Fitting a nanobody to a phage repressor domain

How can a binder cover a helical patch rich in leucine while accommodating the serines and acidic side chains in the loops beside it? That is the problem posed by this target, a bacteriophage CI repressor helix-turn-helix domain protein from Photobacterium.

Target sequence: MNNLIQTLIVKYGNVTKTAKAFSVSHTAVVKWKKNGPPLHIALLCHLSEDVPYIFNPSDYGVDNKGLKLNLETTKKVTTNDSIKRV

Starting nanobody: EVQLLESGGGEVQPGGSLRLSCAASGFTLSGRLNSWYRQAPGKQREWVSIIYTKQLIVYAESVKGRFTISRDNAKNTLYLQMSSLRAEDTAVYYCARFSHKFKIAAFEKYAYWGQGTLVTVKP

Here is the predicted structure of the unmutated complex.
């Protein structure tokens, strides 16, 4: 499973530095740790050159029918995959 | 040259409506993520709404149900229809566009902003 917030915390170093990178409050990023980043943050990360994240509409309850998202990007996405135990 | 020109701001009574426009030149709005931000006096710039396609539109919780973002691809113009305006909606409103080389850590540097349009909701 992709975990965008963990990717961000690892990339920027901590909650405070992540908040600074997105120009949001520390409290906002704390909420992201509990609830996941909001949809607009996920979209920004997908479109950015430097965050290794590919947006998945189903993770946000977005109806993909008829939607043409640019899921292709110039970045190569490498995630820290964990094999889920059944 | 990439330019964004916001317009449509003004003074309005609580409960009133305004329609903001953002005319883009030097690039095409369609096929891109376009957004509105706002900045109240003494506050940080905050996200208001994002449109990618007609089927992918997202609003900040504080404006959901009151604001409608739209885009006219033929006129290359982004709109924000605001209704049920409240005193807390008073701010300078900006449209924004992100380059293909956009980086989160350099957000302000790689985003294109207009000059802003002031919305004042009288108490």
């Amino acid at each position: 499973m992709n975990n965008l917030i963990q990717t961000l915390i690892v990339k920027y170093g901590n909650v405070t530095k992540t908040a600074k990178a997105f120009s949001v409050s520390h409290t906002a990023v704390v909420k992201w740790k509990k609830n996941g980043p909001p949809l607009h943050i996920a979209l920004l990360c997908h479109l950015s050159e430097d965050v290794p994240y590919i947006f998945n509409p189903s993770d946000y309850g977005v109806d993909n029918k008829g939607l043409k998202l640019n899921l292709e990007t110039t970045k190569k996405v490498t995630t820290n995959d964990s094999i889920k135990r059944v | 040259e990439v330019q964004l020109l916001e317009s449509g701001g003004g003074e309005v009574q609580p409960g009133g409506s305004l329609r903001l426009s953002c005319a883009a030149s030097g690039f095409t709005l369609s096929g891109r993520l376009n957004s509105w931000y706002r900045q109240a006096p003494g506050k940080q710039r905050e996200w208001v709404s994002i449109i990618y396609t007609k089927q992918l539109i997202v609003y900040a919780e504080s404006v959901k149900g009151r604001f409608t973002i739209s885009r006219d691809n033929a006129k290359n113009t982004l709109y924000l229809q605001m209704s049920s305006l409240r005193a807390e909606d008073t701010a300078v409103y900006y449209c924004a566009r992100f380059s293909h080389k956009f980086k989160i850590a350099a957000f302000e540097k790689y985003a294109y902003w207009g000059q802003g349009t002031l919305v004042t909701v009288k108490p």

All structures and outcomes here come from computation, and none from measurement. Numbering runs sequentially along each chain, without an antibody scheme, and residues belong to the binder unless marked as the target's. Each trial alters the incumbent, the best design so far.

1. Does Lys101Arg + Tyr110Ser hold the target more tightly? In CDR3, Lys101 only grazes target Glu49, and Tyr110 has no lasting contact. Seemingly yes: predicted binding improves greatly, and this becomes the incumbent. Arg101 still just grazes that glutamate and Ser110 stays free, but the Ala105 backbone gains a hydrogen bond to target Asp50. The benefit may be indirect, through a better-seated loop.

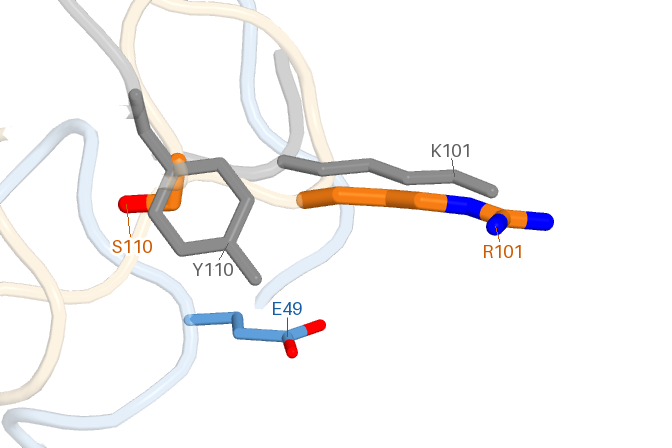
Lys101Arg + Tyr110Ser with target Glu49, showing old side chains in gray, new ones in orange and the target in blue. Here and below, any dashes link polar atoms that lie close in one sampled model; a bond that most other predictions lack is treated as absent in the text.

2. Is binding gained or reduced with Tyr52Phe + Lys103Arg? Tyr52 in CDR2 lies against target Asn70 and Leu71, hydrogen-bonding to the former's backbone, while Lys103 in CDR3 meets target Glu49 and Asp50. Neither: predicted binding is about the same, and the incumbent stays. Phe52 moves to target Leu67 and Leu69, perhaps offsetting the lost bond with nonpolar contact. Arg103 preserves lysine's salt bridge to target Glu49.

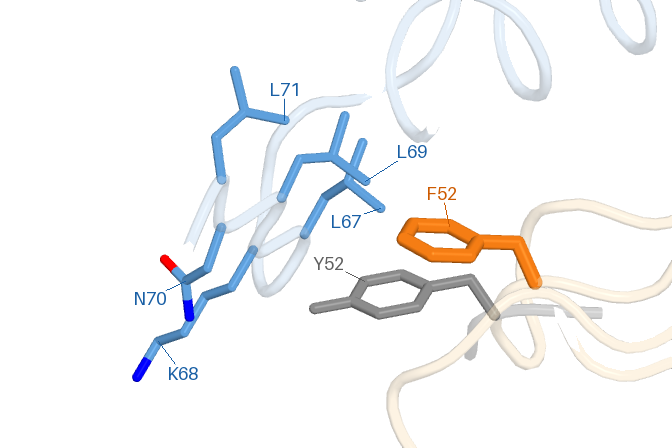
Tyr52Phe beside the target stretch from Leu67 to Leu71.

3. Would one regret ordering Val58Phe + Phe107Leu? Val58 in CDR2 touches target Leu39, and Phe107 in CDR3 touches target Leu44. Probably: modelled binding worsens, so neither is kept. Phe58 adds target His40 and Leu43, but Leu107 only brushes target Ala21, and Leu33, Ile50 and Tyr52 each lose an interaction. Those losses may outweigh the ring's wider reach.

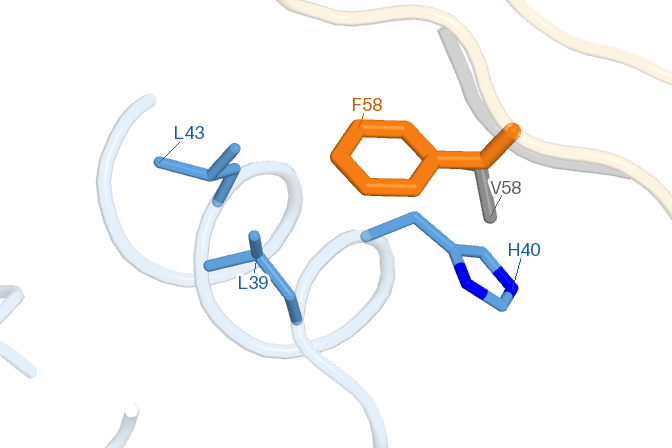
Val58Phe with target Leu39, His40 and Leu43, the old binder laid onto the new pose.

4. Good or bad for binding: Val58Phe + Phe98Tyr? Val58 rests on target Leu39, and Phe98 in CDR3 on target Leu44 and Leu47. Bad, by prediction, and the incumbent stands. Phe58 reaches target Leu39, Leu43 and Val62, while Tyr98 keeps only target Leu44. Ile50 loses target His40 and Leu56 loses target Leu43, suggesting that the added bulk unsettles its neighbours in this setting.

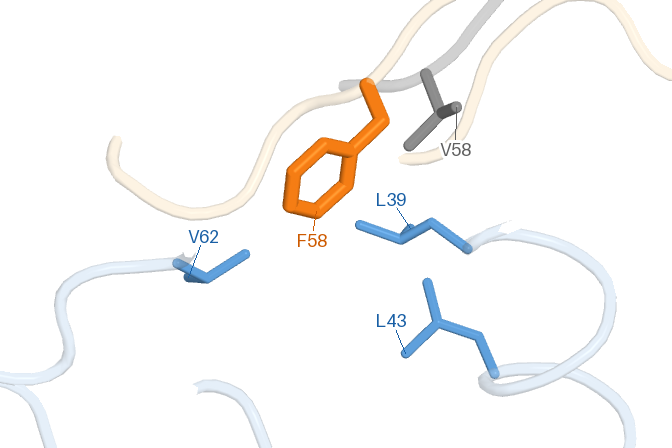
Val58Phe with target Leu39, Leu43 and Val62.

5. Does His100Tyr + Phe102Asp tighten the grip? In CDR3, His100 skims target Glu49 and Thr74, while Phe102 covers target Leu44, Leu47 and Ser48. Seemingly not: the predicted grip loosens, and both are dropped. Tyr100 meets target Glu72 and hydrogen-bonds to target Thr74. Asp102 retains the backbone bond to target Glu49 but none of the ring's packing. A carboxylate probably suits these leucines and their acidic neighbours poorly.

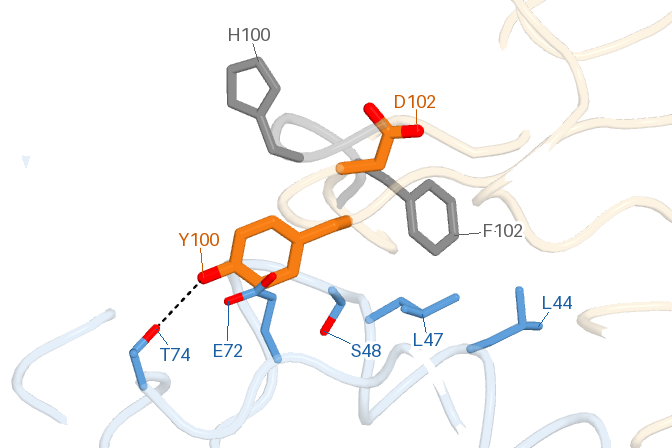
His100Tyr + Phe102Asp with target Leu44, Leu47, Ser48, Glu72 and Thr74.

6. Is binding gained or reduced with Tyr52Phe + Val58Phe + Phe98Tyr? Tyr52 sits at target Asn70 and Leu71, Val58 at target Leu39, and Phe98 at target Leu44 and Leu47. Gained, in the model, making this the incumbent. The binder shifts: Phe52 nestles among target His40, Leu43, Leu44, Leu47 and Leu69, Phe58 meets target Leu39 and His40, and Tyr98 touches target Leu44. Framework Tyr37 and Trp47 now reach target Ser23. Only Tyr52Phe separates this variant from trial 4, so it helps in this company, plausibly because a ring without a hydroxyl is easier to bury among leucines.

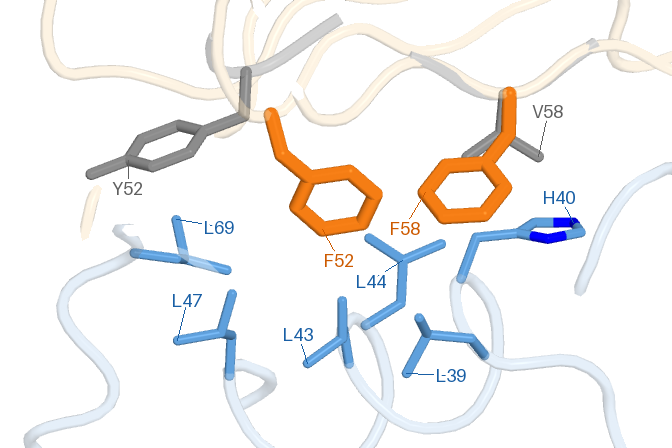
Tyr52Phe + Val58Phe with target Leu39, His40, Leu43, Leu44, Leu47 and Leu69, the old binder laid onto the new pose.

7. Would Thr53Ile + Tyr98Arg + Arg101Lys be an order to regret? Thr53 in CDR2 touches target Leu69, Tyr98 touches target Leu44, and Arg101 now forms a salt bridge with target Glu49. Probably: predicted binding falls sharply, and the incumbent stays. Ile53 makes only glancing contact, Arg98 brings charge against the leucine, and Lys101 touches the glutamate without bridging. Any of these could contribute.

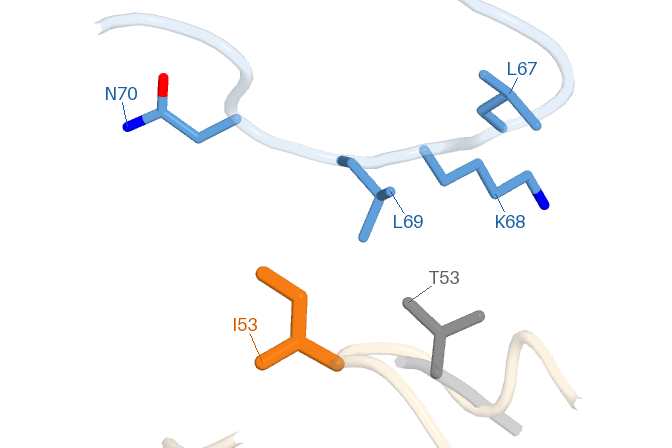
Thr53Ile beside target Leu67, Lys68, Leu69 and Asn70.

8. Good or bad for binding: Gln55Gly + Lys109Thr? Neither Gln55 in CDR2 nor Lys109 in CDR3 consistently touches the target. Bad, as computed, so both are discarded. The replacements make no lasting contact either, although Phe52 loses target His40. Glycine might loosen CDR2, but the contacts offer no direct explanation.

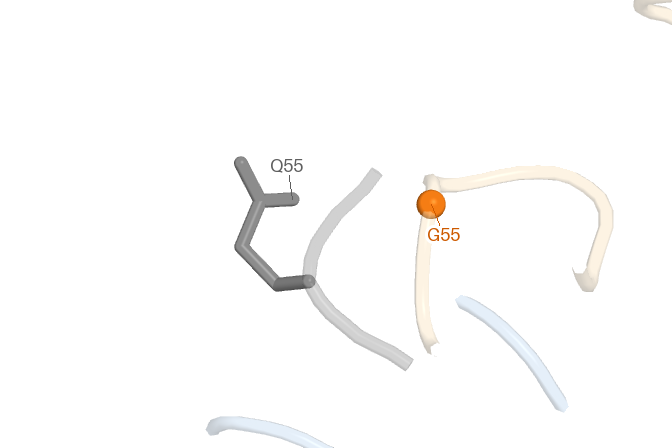
Gln55Gly, the old binder laid onto the new pose, with no target residue near enough to draw.

9. Does Arg101His + Ala105Asn hold on more tightly? Arg101 pairs with target Glu49, and the Ala105 backbone bonds to target Asp50. Seemingly not: the modelled hold is far weaker, and the incumbent remains. His101 touches the glutamate without a salt bridge, while Asn105 trades the backbone bond for contact with target Tyr12. Losing both links to the acidic loop is the likely cost.

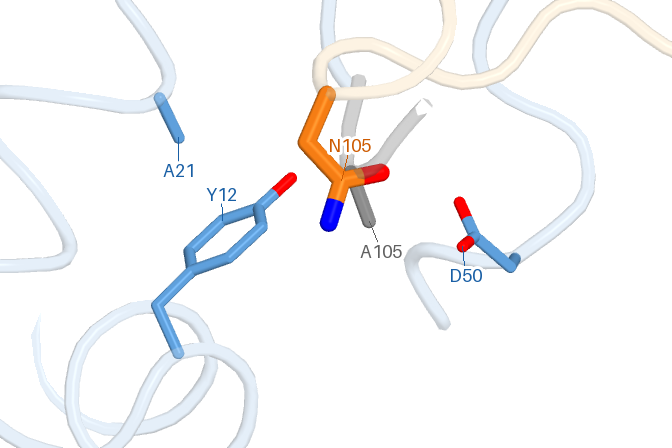
Ala105Asn with target Tyr12, Ala21 and Asp50.

10. Is binding gained or reduced with Phe58Asn + Ile104Ser? Phe58 covers target Leu39 and His40, while Ile104 in CDR3 sits among target Tyr12, Ala21, Phe22, Ser48 and Val51. Greatly reduced, the prediction says, and neither is kept. The variant cannot be placed reliably, so its contacts are unknown. Small polar side chains presumably cannot replace these hydrophobic anchors.

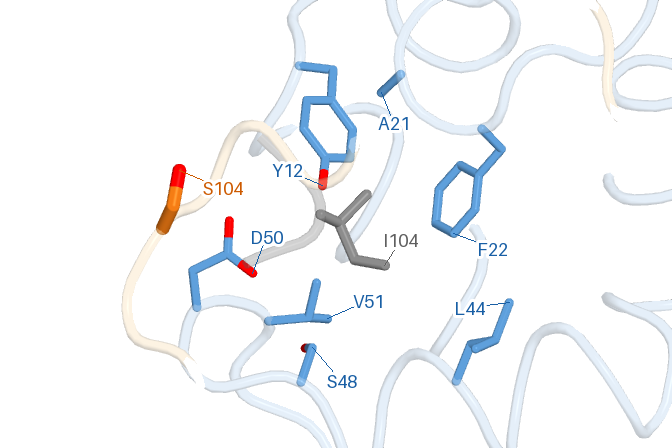
Ile104Ser laid onto the earlier design's pose, with target residues including Tyr12, Ala21, Phe22 and Val51.

11. Would one regret ordering Ala106Asp + Phe107Leu? In the incumbent, neither CDR3 residue has a persistent target partner. No: predicted binding improves, and both swaps carry forward. The new side chains also stay off the target, but framework Arg45 gains a hydrogen bond to target Ser23, and Ile104 gains target Leu44 while losing target Tyr12. The effect looks indirect and cannot be assigned to either swap.

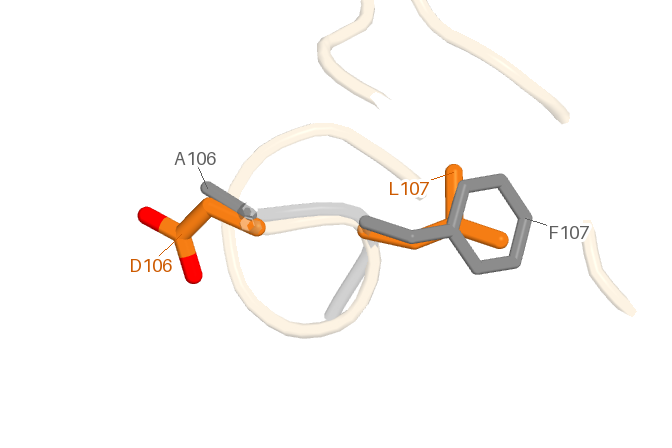
Ala106Asp + Phe107Leu, with no target residue near enough to draw.

12. Good or bad for binding: Arg101Thr + Ala105Asn? Arg101 bridges to target Glu49, and Ala105 bonds through its backbone to target Asp50. Bad, in the model, so the incumbent stands. Asn105 keeps the backbone bond this time, but short, neutral Thr101 hardly reaches the glutamate, and Phe52 loses target Leu44. The missing salt bridge is a plausible cause, though Asn105 clouds the comparison, as in trial 9.

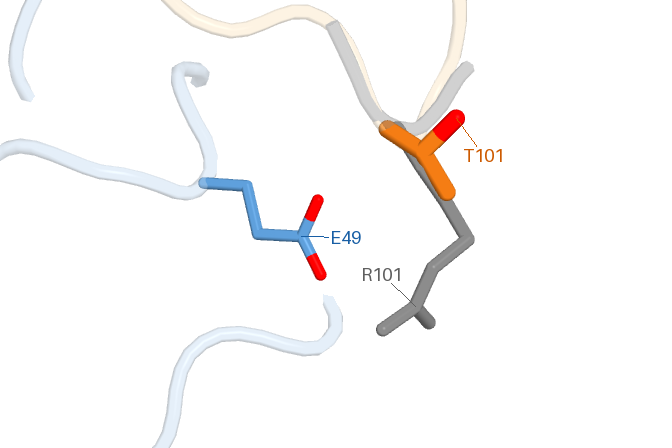
Arg101Thr with target Glu49.

13. Does Leu33Gln + Phe102Tyr grip more firmly? Leu33 in CDR1 touches target Leu47, and Phe102 lies over target Leu44, Leu47 and Ser48. Seemingly not: the predicted grip stays similar, and the incumbent is retained. Gln33 meets target Leu44. Tyr102 keeps the ring's contacts and adds hydrogen bonds to the backbone of target Leu44 and Ser48. These may merely repay the cost of taking polar groups out of water.

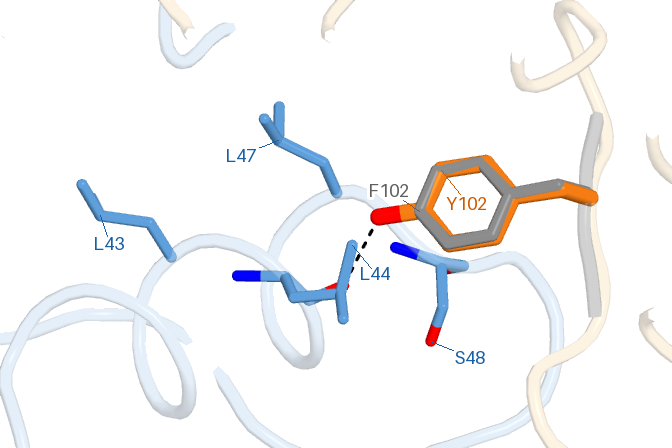
Phe102Tyr with target Leu43, Leu44, Leu47 and Ser48.

14. Is binding gained or reduced with Leu56Tyr + Phe58Val + Ala105Trp? Leu56 in CDR2 contacts target Leu43, Leu67 and Leu69, Phe58 covers target Leu39 and His40, and Ala105 bonds to target Asp50. Sharply reduced, by prediction, and all are dropped. Tyr56 loses target Leu69, Val58 loses target His40, and Trp105 loses the bond. The binder shifts and its framework leaves target Ser23, suggesting that the redistributed bulk fits poorly.

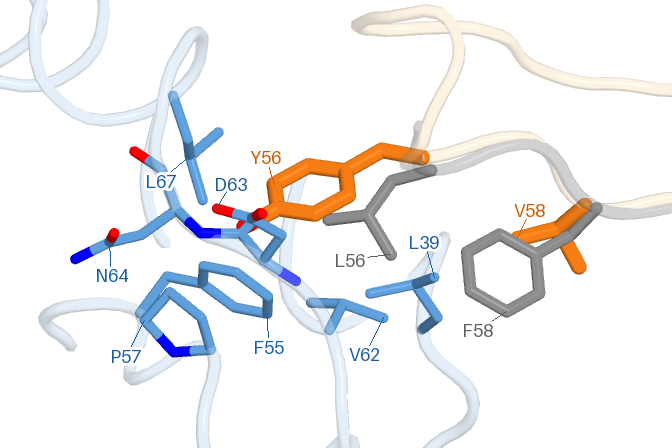
Leu56Tyr + Phe58Val with target residues including Leu39, Val62 and Leu67, the old binder laid onto the new pose.

15. Is Phe102Met + Ile104Asn an order to regret? Phe102 rests on target Leu44, Leu47 and Ser48, and Ile104 fills a pocket of target Ala21, Phe22, Leu44, Cys45, Ser48 and Val51. Probably: computed binding is far worse, and the incumbent stays. No dependable pose emerges. As in trial 10, a polar residue in a largely nonpolar pocket is suspect, but the accompanying swap may share the blame.

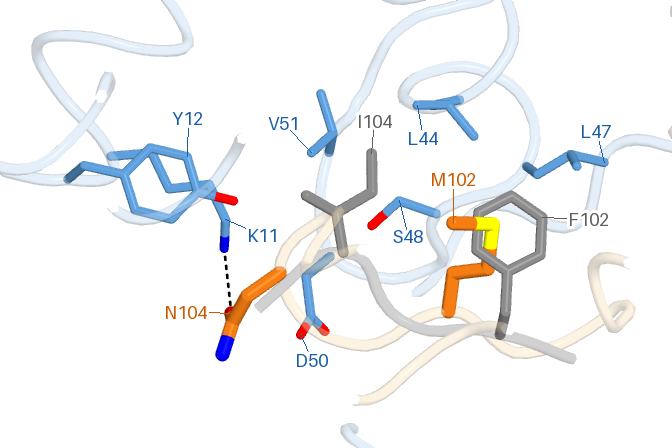
Phe102Met + Ile104Asn with target residues including Tyr12, Leu44, Leu47, Ser48 and Val51.

16. Good or bad for binding: Leu33Val + Phe52Tyr + Leu56Ala? Leu33 touches target Leu47, Phe52 sits among the target's leucines and His40, and Leu56 spans target Leu43, Leu67 and Leu69. Very bad, as modelled, so none is kept. In a shifted pose, Val33 and Ala56 scarcely reach the target, and Tyr52 retains only target Leu47. Shorter side chains and an added hydroxyl probably break up the hydrophobic cluster.

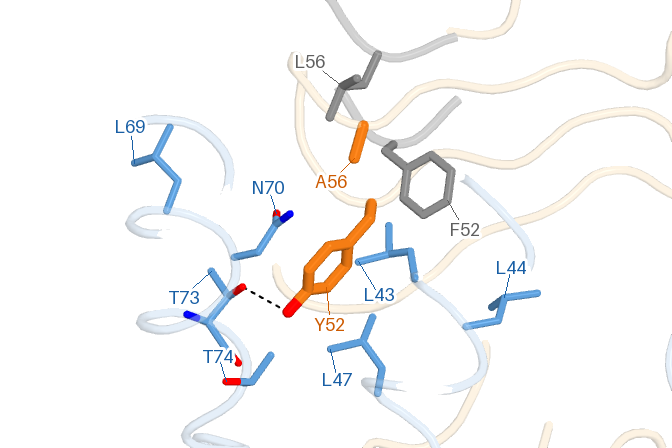
Phe52Tyr + Leu56Ala with target residues including Leu43, Leu44, Leu47 and Leu69.

17. Does Leu56Asn + Phe58Gln hold the target more tightly? Leu56 lies against target Leu43, Leu67 and Leu69, and Phe58 against target Leu39 and His40. Seemingly not: the predicted hold weakens greatly, and the incumbent remains. The binder moves, leaving Asn56 skimming target Leu39 and Val62, and Gln58 touching only target His40. Amides are probably poor partners for this oily surface.

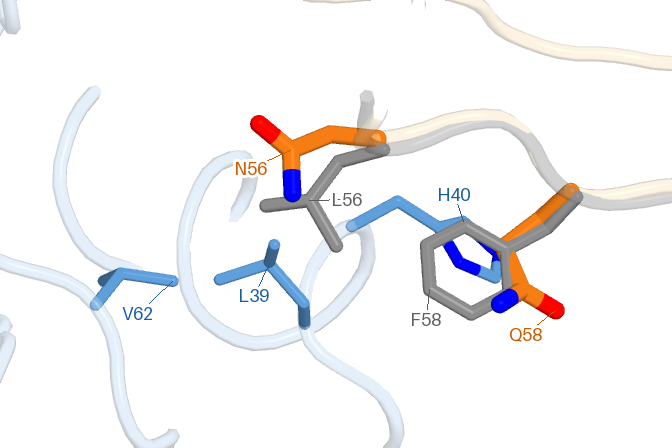
Leu56Asn + Phe58Gln with target Leu39, His40 and Val62, the old binder laid onto the new pose.

The best design comes from trial 11 and carries Tyr52Phe + Val58Phe + Phe98Tyr + Lys101Arg + Ala106Asp + Phe107Leu + Tyr110Ser. It is predicted to bind far better than the start, with a confidently modelled interface.

Final sequence: EVQLLESGGGEVQPGGSLRLSCAASGFTLSGRLNSWYRQAPGKQREWVSIIFTKQLIFYAESVKGRFTISRDNAKNTLYLQMSSLRAEDTAVYYCARYSHRFKIADLEKSAYWGQGTLVTVKP

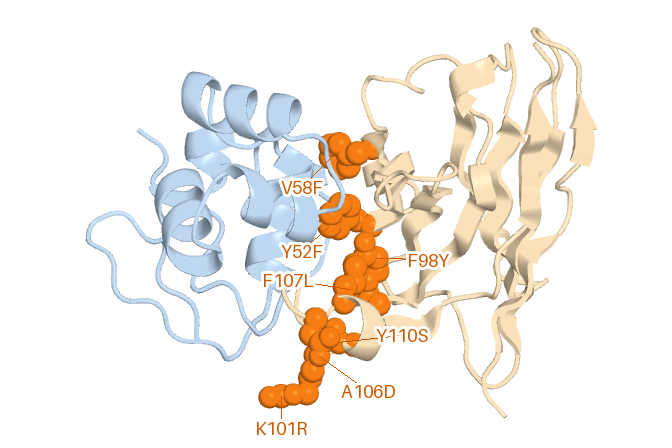
The final complex, with the target pale blue, the binder pale orange and side chains that differ from the start as orange spheres.

The predictions favor a hydrophobic centre with polar links at its edges. Phe52, Leu56 and Phe58 cover the target's leucines and His40, although Phe58 appears in an improvement only alongside Phe52. Position 102 seems to want an aromatic ring, and 104 a nonpolar side chain such as isoleucine. At the edges, the favored design pairs Arg101 with target Glu49, bonds the CDR3 backbone to target Glu49 and Asp50, and sets framework Tyr37, Arg45 and Trp47 against target Ser23.

Because the swaps come in groups, the cautions are inferences. The predictions disfavor combinations that put small or polar residues at 56, 58 or 104, add charge at 98 or 102, replace Arg101 or enlarge Ala105. Even loop positions that do not touch the target deserve care, since swaps there can move predicted binding either way.